# Designing a nanobody against a GIY-YIG nuclease family protein: what each mutation did at the interface

The residue that stands out on this face of the target is a lysine near the end of the chain, sitting on a helix beside a second lysine. It offers a positive charge and a long greasy stem in the middle of a surface that is otherwise mostly strand and uncharged helix. The target is a GIY-YIG nuclease family protein from Flavobacteriaceae, and the sequence may be only one domain of it. The binder is a nanobody.

Target sequence: MPYCYILYSPSKNTYYTGFTQTDLTDRISKHNSGFYDKTYSSYCNDWTLYLSIECNDVNQAIKIEKHIKRMKSKVYITNLKKYPEMVDKLLDL

Starting nanobody: QVQLVESGGGLVQVGGSLRLSCVVSGSISPNFVEGWYRQAPGKRREMVADIDSFGGKFYAGSVKGRFTISRDNAKKTSYLQMNNVKPEDTGVYYCRLVEIKTYWGQGTQVTVSS

Co-folded model of the target and the binder:
Amino acid sequence: MPYCYILYSPSKNTYYTGFTQTDLTDRISKHNSGFYDKTYSSYCNDWTLYLSIECNDVNQAIKIEKHIKRMKSKVYITNLKKYPEMVDKLLDL
Amino acid sequence: QVQLVESGGGLVQVGGSLRLSCVVSGSISPNFVEGWYRQAPGKRREMVADIDSFGGKFYAGSVKGRFTISRDNAKKTSYLQMNNVKPEDTGVYYCRLVEIKTYWGQGTQVTVSS
Repeated sequence: MPYCYILYSPSKNTYYTGFTQTDLTDRISKHNSGFYDKTYSSYCNDWTLYLSIECNDVNQAIKIEKHIKRMKSKVYITNLKKYPEMVDKLLDL
Repeated sequence: QVQLVESGGGLVQVGGSLRLSCVVSGSISPNFVEGWYRQAPGKRREMVADIDSFGGKFYAGSVKGRFTISRDNAKKTSYLQMNNVKPEDTGVYYCRLVEIKTYWGQGTQVTVSS
């Protein structure tokens, strides 16, 4: 059950994109606790779920995660939540 | 199995108010985002507002200051308070829950009349 997920930090007003095949709740807790030391996410401790994209397989989750990261755009990320049709198009990659 | 049931839609006059409710049944992850989306005829479905499990809120620019989203966690119910409604607020309003999966309600019609 792979996912591409986007987290939001209210304190830093920033986003983090990742993927997982495991429990998303546990993954968010690990990001907030600093478990992934020296990662970009380790400077925030208030990550909240922004968006989750259920993928058909791990290769799709990785492809979508890389696409979102490549855009380097807060506007693109907010539009993914604003317009569900955009997520549907990503699942067609 | 998670199910979402919207209620509270209907006819409302320009400048009036309406309150939508969405009840979630079933077990959900403690990390979720619950929101309201709308679709006007000939337009794509778009976000109106959402609220995360910690009470963080986002609003579309077109409704900011007029609409308020809230959630009663004990009742597993979200509310969209629509104030000072405009003709462009007409559409089908959908409740959405994102956690492990994405769930949609069946939609409730809101019609703003002059």

Numbers simply count along each chain, so they don't follow an antibody numbering scheme. The lysine is K81, its neighbor K82. In the starting model, the binder's D50 formed a salt bridge with K81, while its framework residues Y37 and M47 also engaged the lysine pair. CDR1 lay along the target's helix around T25 and I28, CDR2 covered T48 and Y50, and CDR3 ran beside S52 towards Y3 and E54. Structures and binding changes alike are a model's computed predictions, not laboratory observations, and whether any of these designs really binds is unknown.

Each candidate below was compared with the template, meaning the best design so far.

## CDR3 beside E54

The first mutation was K101R, in CDR3. Its effect on binding was predicted to be neutral. In the template, K101 packed against the target's E54; R101 formed a salt bridge with that same glutamate. Both side chains carry a positive charge, so the arginine probably offered E54 little that the lysine had not already supplied. The template stayed as it was.

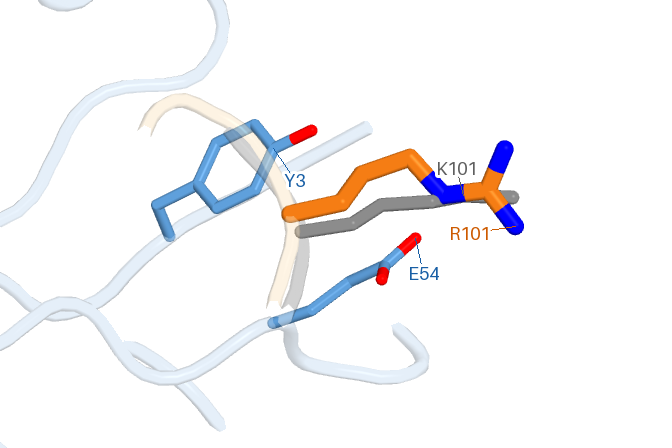
Close-up of K101R with the target's Y3 and E54; the old side chain is gray, the new one orange and the target's residues blue. In every panel, a dashed line is a polar contact in that particular model; some don't hold up in repeat predictions, and the text doesn't count them.

## CDR1 and CDR2 over the central strand

V33I came next, at a CDR1 position facing the strand. For this binder, V33I was predicted to hinder binding, and by a large margin. V33 had rested on the target's L49 and Y50. With isoleucine the model found no placement it could trust, so there are no new contacts to compare. Both side chains are nonpolar, which leaves size as the likelier problem: the extra carbon may not have fitted. V33 was kept.

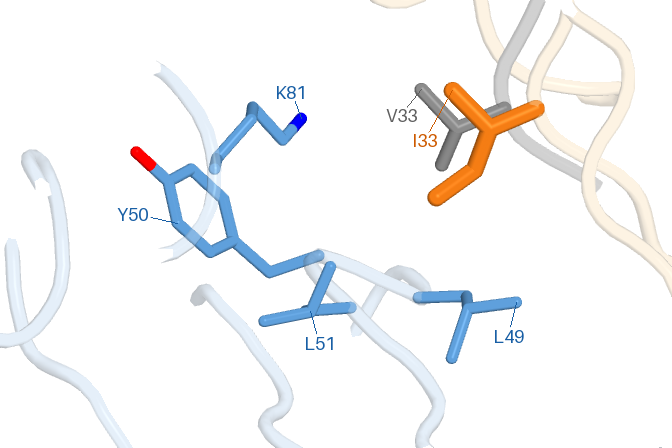
Close-up of V33I with the target's L49, Y50, L51 and K81.

The following candidate carried D52E, in CDR2. In the D52E variant, recognition of the target was predicted to be far poorer than in the template. D52 had packed against T48, and again the model gave no dependable placement for the mutant. The negative charge was unchanged, so the added length of glutamate is the plausible culprit, though without a reliable model that remains a guess. The mutation was dropped.

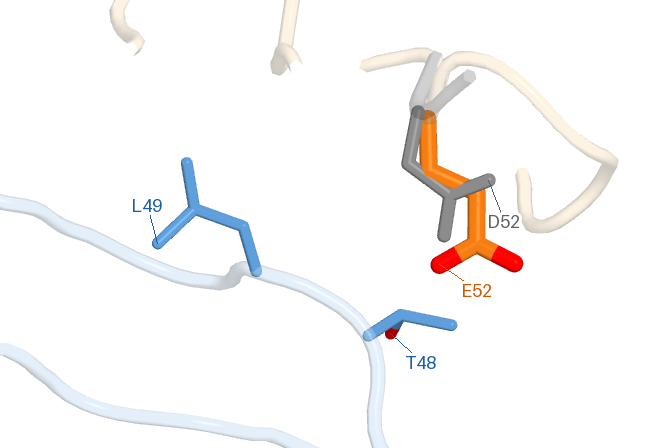
Close-up of D52E, with the variant laid onto the earlier design's pose, and the target's T48 and L49.

## CDR3 along S52 and Y3

V98Q changed a CDR3 residue next to the target's S52. The model expected V98Q to make binding stronger. V98 had only packed on S52, whereas the side chain of Q98 formed a hydrogen bond to the backbone of S52. A polar side chain can make such a bond and valine's cannot, which probably accounts for the gain. V98Q was carried forward, so the template now had Q98.

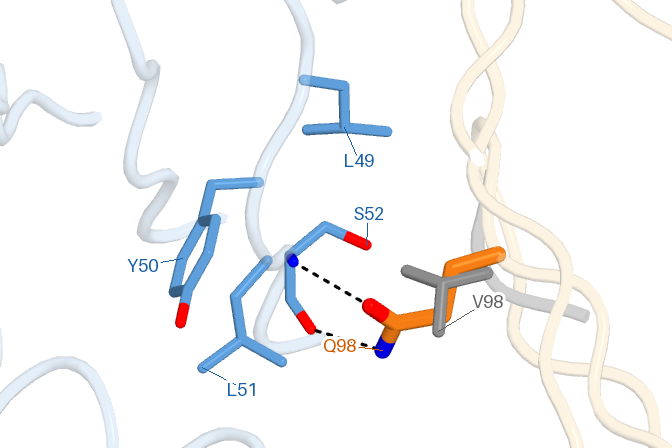
Close-up of V98Q with the target's L49, Y50, L51 and S52.

I100E was tried on that template, further along CDR3. The binder was altered by I100E, yet its predicted grip on the target was kept about as it was. I100 had packed on the target's Y3 and made a hydrogen bond to it through its own backbone. E100 gave up that bond but touched both Y3 and L24, and its side chain hydrogen-bonded to the backbone of L24. It also put a negative charge close to the target's D23. That repulsion may have cancelled what the new contacts brought. I100 stayed.

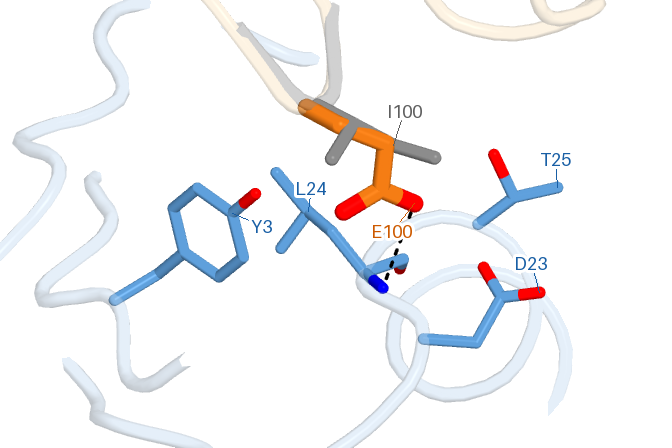
Close-up of I100E with the target's Y3, D23, L24 and T25.

## CDR1 on the helix, CDR2 on the lysines

F32I replaced an aromatic CDR1 residue with a smaller aliphatic one. Scoring of F32I against the target placed it far below the template in predicted binding. F32 had made only slight contact with L49, and the model offered no trustworthy placement for the mutant. So little contact doesn't explain so large a loss, and the cause stays open. F32 was retained.

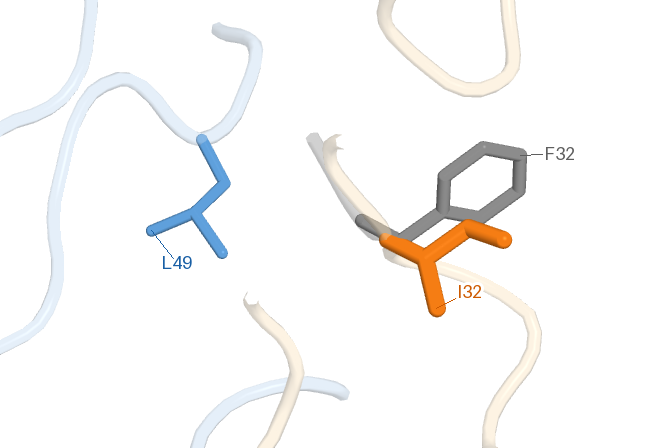
Close-up of F32I with the target's L49.

D50W took away the CDR2 aspartate that faced K81. The effect of D50W on binding was predicted to be detrimental. D50 had packed on K81 and held it in a salt bridge; W50 packed on K82 instead. The whole pose shifted, and S29 lost its hydrogen bond to T25, N31 its contact with I28, and M47 its packing on K81. Tryptophan has no charge to pair with a lysine, which is the simplest reading of the loss. D50 was kept.

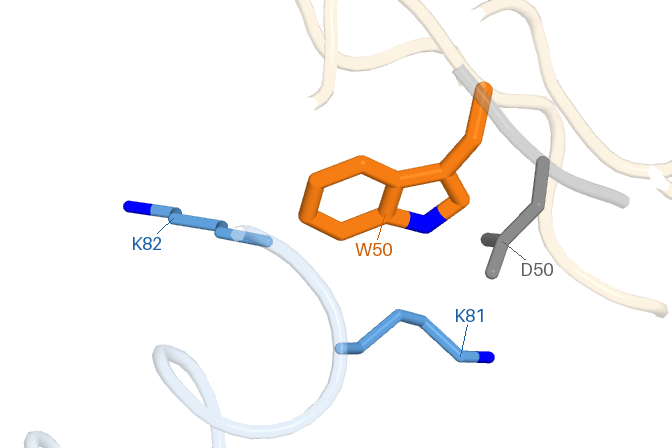
Close-up of D50W with the target's K81 and K82.

N31Y put a large aromatic residue into CDR1, over the target's helix. For this binder, N31Y was predicted to help binding. N31 had touched only I28. Y31 packed on T25, I28 and S29 and hydrogen-bonded to N32, while V33 now packed on L49 and D52 on T48. The bigger ring, able to cover more of the helix, likely contributed. The template moved on to carry both Q98 and Y31.

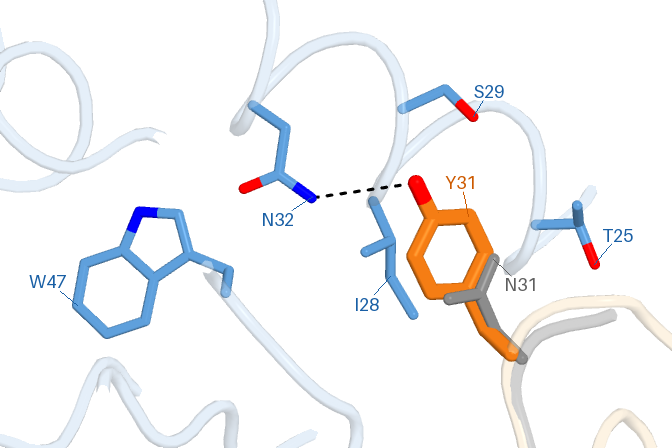
Close-up of N31Y with the target's T25, I28, S29, N32 and W47.

## CDR3 at position 98, against S52

Q98I went back to the residue beside S52. In the Q98I variant, recognition of the target was predicted to be about equal to that of the template. The side chain's hydrogen bond to the backbone of S52 disappeared, and I98 packed on L49, L51 and K81 instead. Elsewhere, Y31 gained a hydrogen bond to S29 and the backbone of I100 one to S52, V33 swapped L49 for Y50, and M47 and D50 no longer packed on K81. Nonpolar contact may have made up for the lost polar one. Q98 stayed.

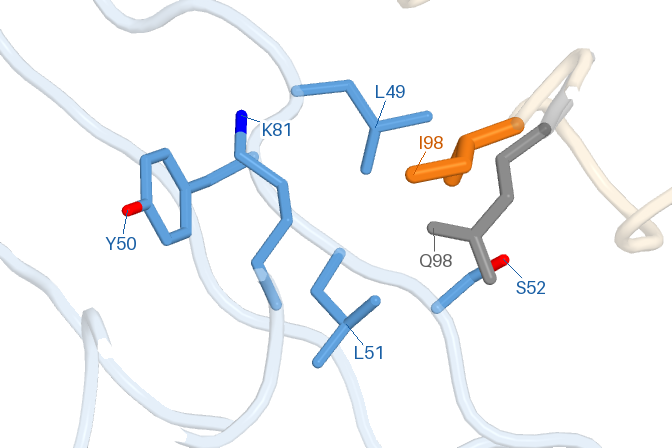
Close-up of Q98I with the target's L49, Y50, L51, S52 and K81.

Q98D tested a short, charged side chain in the same place. Q98D was predicted to make binding much weaker. D98 merely grazed L49, Y50, L51 and S52, and the hydrogen bond to S52 was gone. Y31 picked up a bond to S29, but V33 lost its packing on L49. A negative charge left without a partner here is a likely part of the trouble. The template was unchanged.

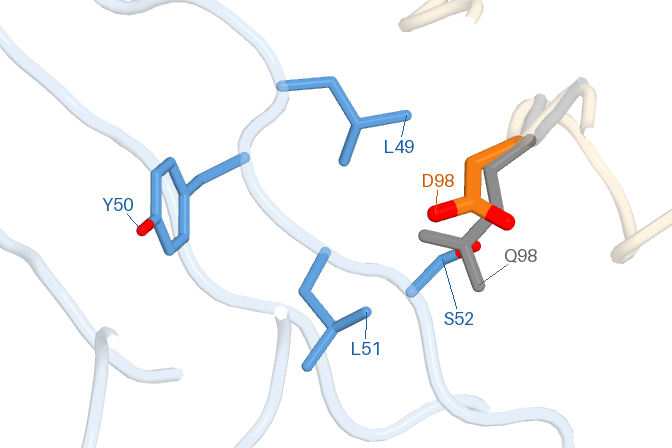
Close-up of Q98D with the target's L49, Y50, L51 and S52.

Q98T kept the position polar but uncharged. The binder was altered by Q98T, and its grip on the target was thereby loosened, according to the model. T98 still packed on S52 but no longer hydrogen-bonded to its backbone. D52 lost a hydrogen bond to T48, while Y31 gained one to S29. Threonine is shorter than glutamine, so it may simply have fallen short of that backbone. Q98 was kept.

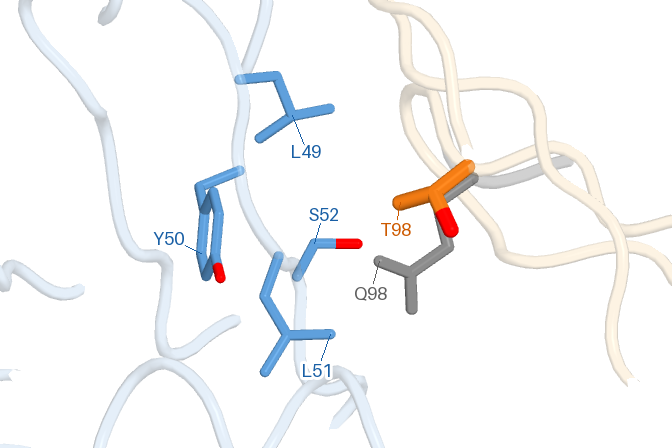
Close-up of Q98T with the target's L49, Y50, L51 and S52.

T102I changed a nearby CDR3 residue. Scoring of T102I against the target placed it far below the template in predicted binding. Both T102 and I102 did little more than brush S52, and Q98 even gained a hydrogen bond to S52 beyond the one to its backbone. Nothing in these contacts accounts for the drop. T102 remained.

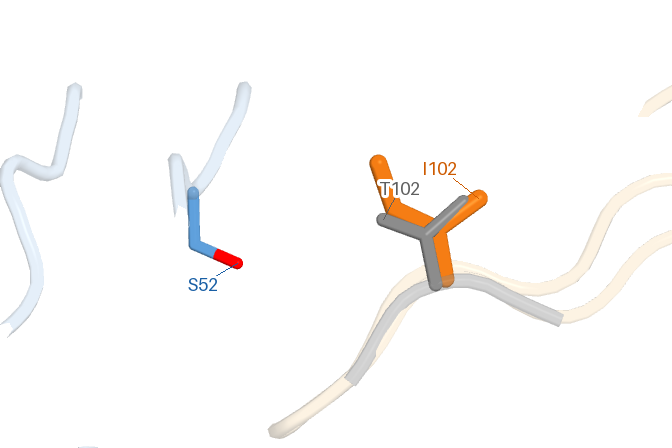
Close-up of T102I with the target's S52.

Q98Y placed a bulky aromatic at position 98. The effect of Q98Y on binding was predicted to be strongly detrimental. Y98 packed on L51 and lost both the packing on S52 and the hydrogen bond to its backbone. Tyrosine is polar at its tip, so bulk is the more likely obstacle. Q98 stayed once more.

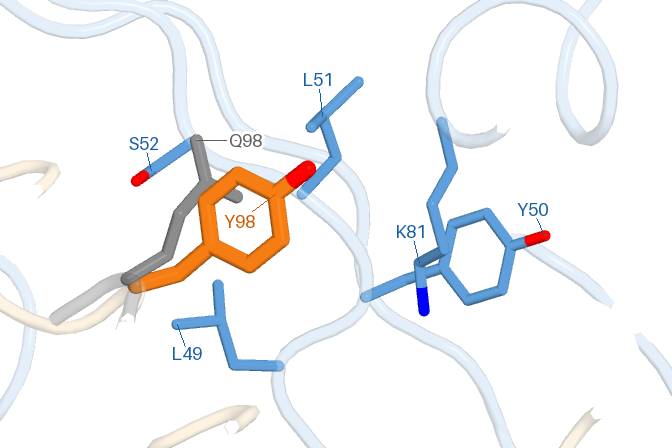
Close-up of Q98Y with the target's L49, Y50, L51, S52 and K81.

## CDR2 at T48 and K81

F54N swapped a CDR2 aromatic for a small polar residue. For this binder, F54N was predicted to be binding-neutral. F54 had packed on T48, and so did N54. The aromatic ring was apparently not essential to that contact. F54 was left in place.

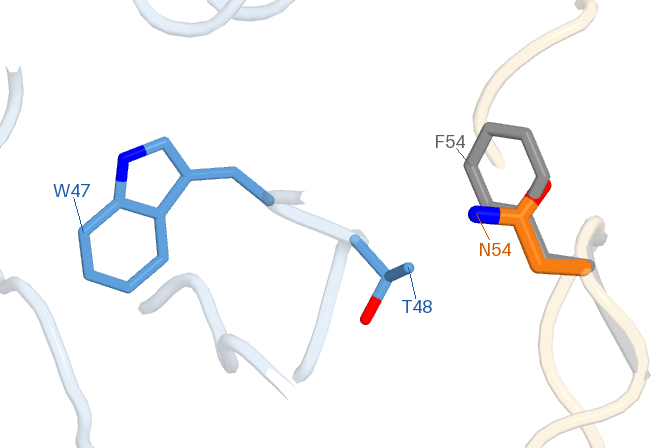
Close-up of F54N with the target's W47 and T48.

D50W was then tried again, this time on the template with Q98 and Y31. In this D50W variant, recognition of the target was predicted to be far poorer than in the template. W50 now packed on Y50 and K81, but the salt bridge was lost. So were M47's packing on K81, D52's hydrogen bond to T48 and F58's packing on Y50. As before, contact with the lysine seems a poor substitute for a charge opposite it. D50 was retained.

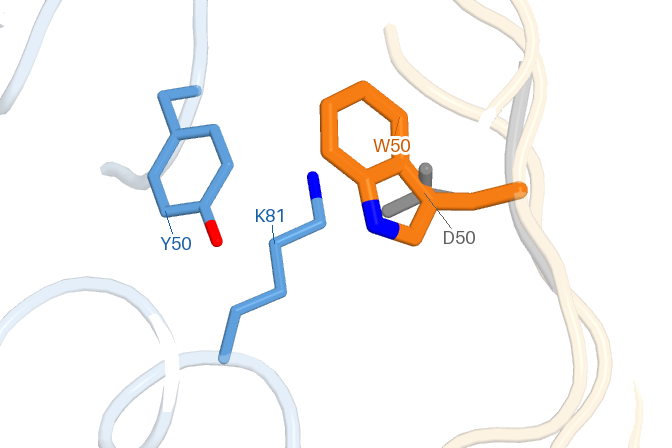
Close-up of D50W with the target's Y50 and K81.

## CDR3 between Y3 and L24

I100P returned to the CDR3 residue near Y3. I100P was predicted to make binding stronger. In this template, I100 had made only a backbone hydrogen bond to Y3. P100 packed on Y3 and L24, its backbone bonded to S52 instead, and Q98 added a hydrogen bond to S52. Glutamate had reached the same two residues, but with a charge near D23; proline covers them without one, which may be why it did better. I100P was carried forward.

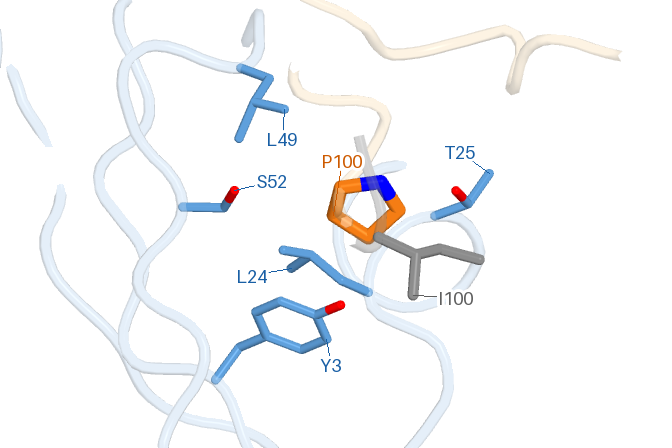
Close-up of I100P with the target's Y3, L24, T25, L49 and S52.

The overall best design was therefore the starting nanobody with V98Q, N31Y and I100P, and its binding was predicted to be far better than the start's.

Best design: QVQLVESGGGLVQVGGSLRLSCVVSGSISPYFVEGWYRQAPGKRREMVADIDSFGGKFYAGSVKGRFTISRDNAKKTSYLQMNNVKPEDTGVYYCRLQEPKTYWGQGTQVTVSS

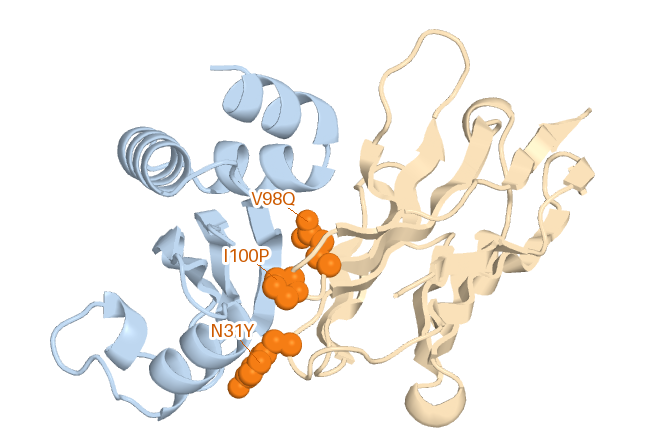
The whole final complex, with the target pale blue, the binder pale orange and the side chains that differ from the start shown as orange spheres.

## What this target wants from a binder

The predictions favor a negative charge opposite K81. An aspartate at binder position 50 supplied it, and tryptophan there lost out on both templates. Y37, M47 and W104 also lined this side, against K81, K82 and P84, but they were never varied, so their importance is untested.

Over the helix at T25, I28, S29 and N32, the predictions favor a large aromatic with some polarity, such as Y31. Beside S52, they favor a side chain that is uncharged and long enough to hydrogen-bond to the backbone: glutamine at 98 beat valine, and threonine, aspartate and tyrosine all fell behind it. Isoleucine held level, so a hydrogen bond is not the only workable answer there. Near Y3 and L24, a compact nonpolar residue such as P100 looks best, and a negative charge beside D23 brought no gain.

Against the central strand, V33 and D52 are best left alone, since even slightly longer versions were predicted to do far worse. F32 and T102 also seem worth keeping, for reasons the contacts don't reveal. Positions 54 and 101 look more forgiving: asparagine matched phenylalanine over T48, and lysine and arginine served equally well beside E54.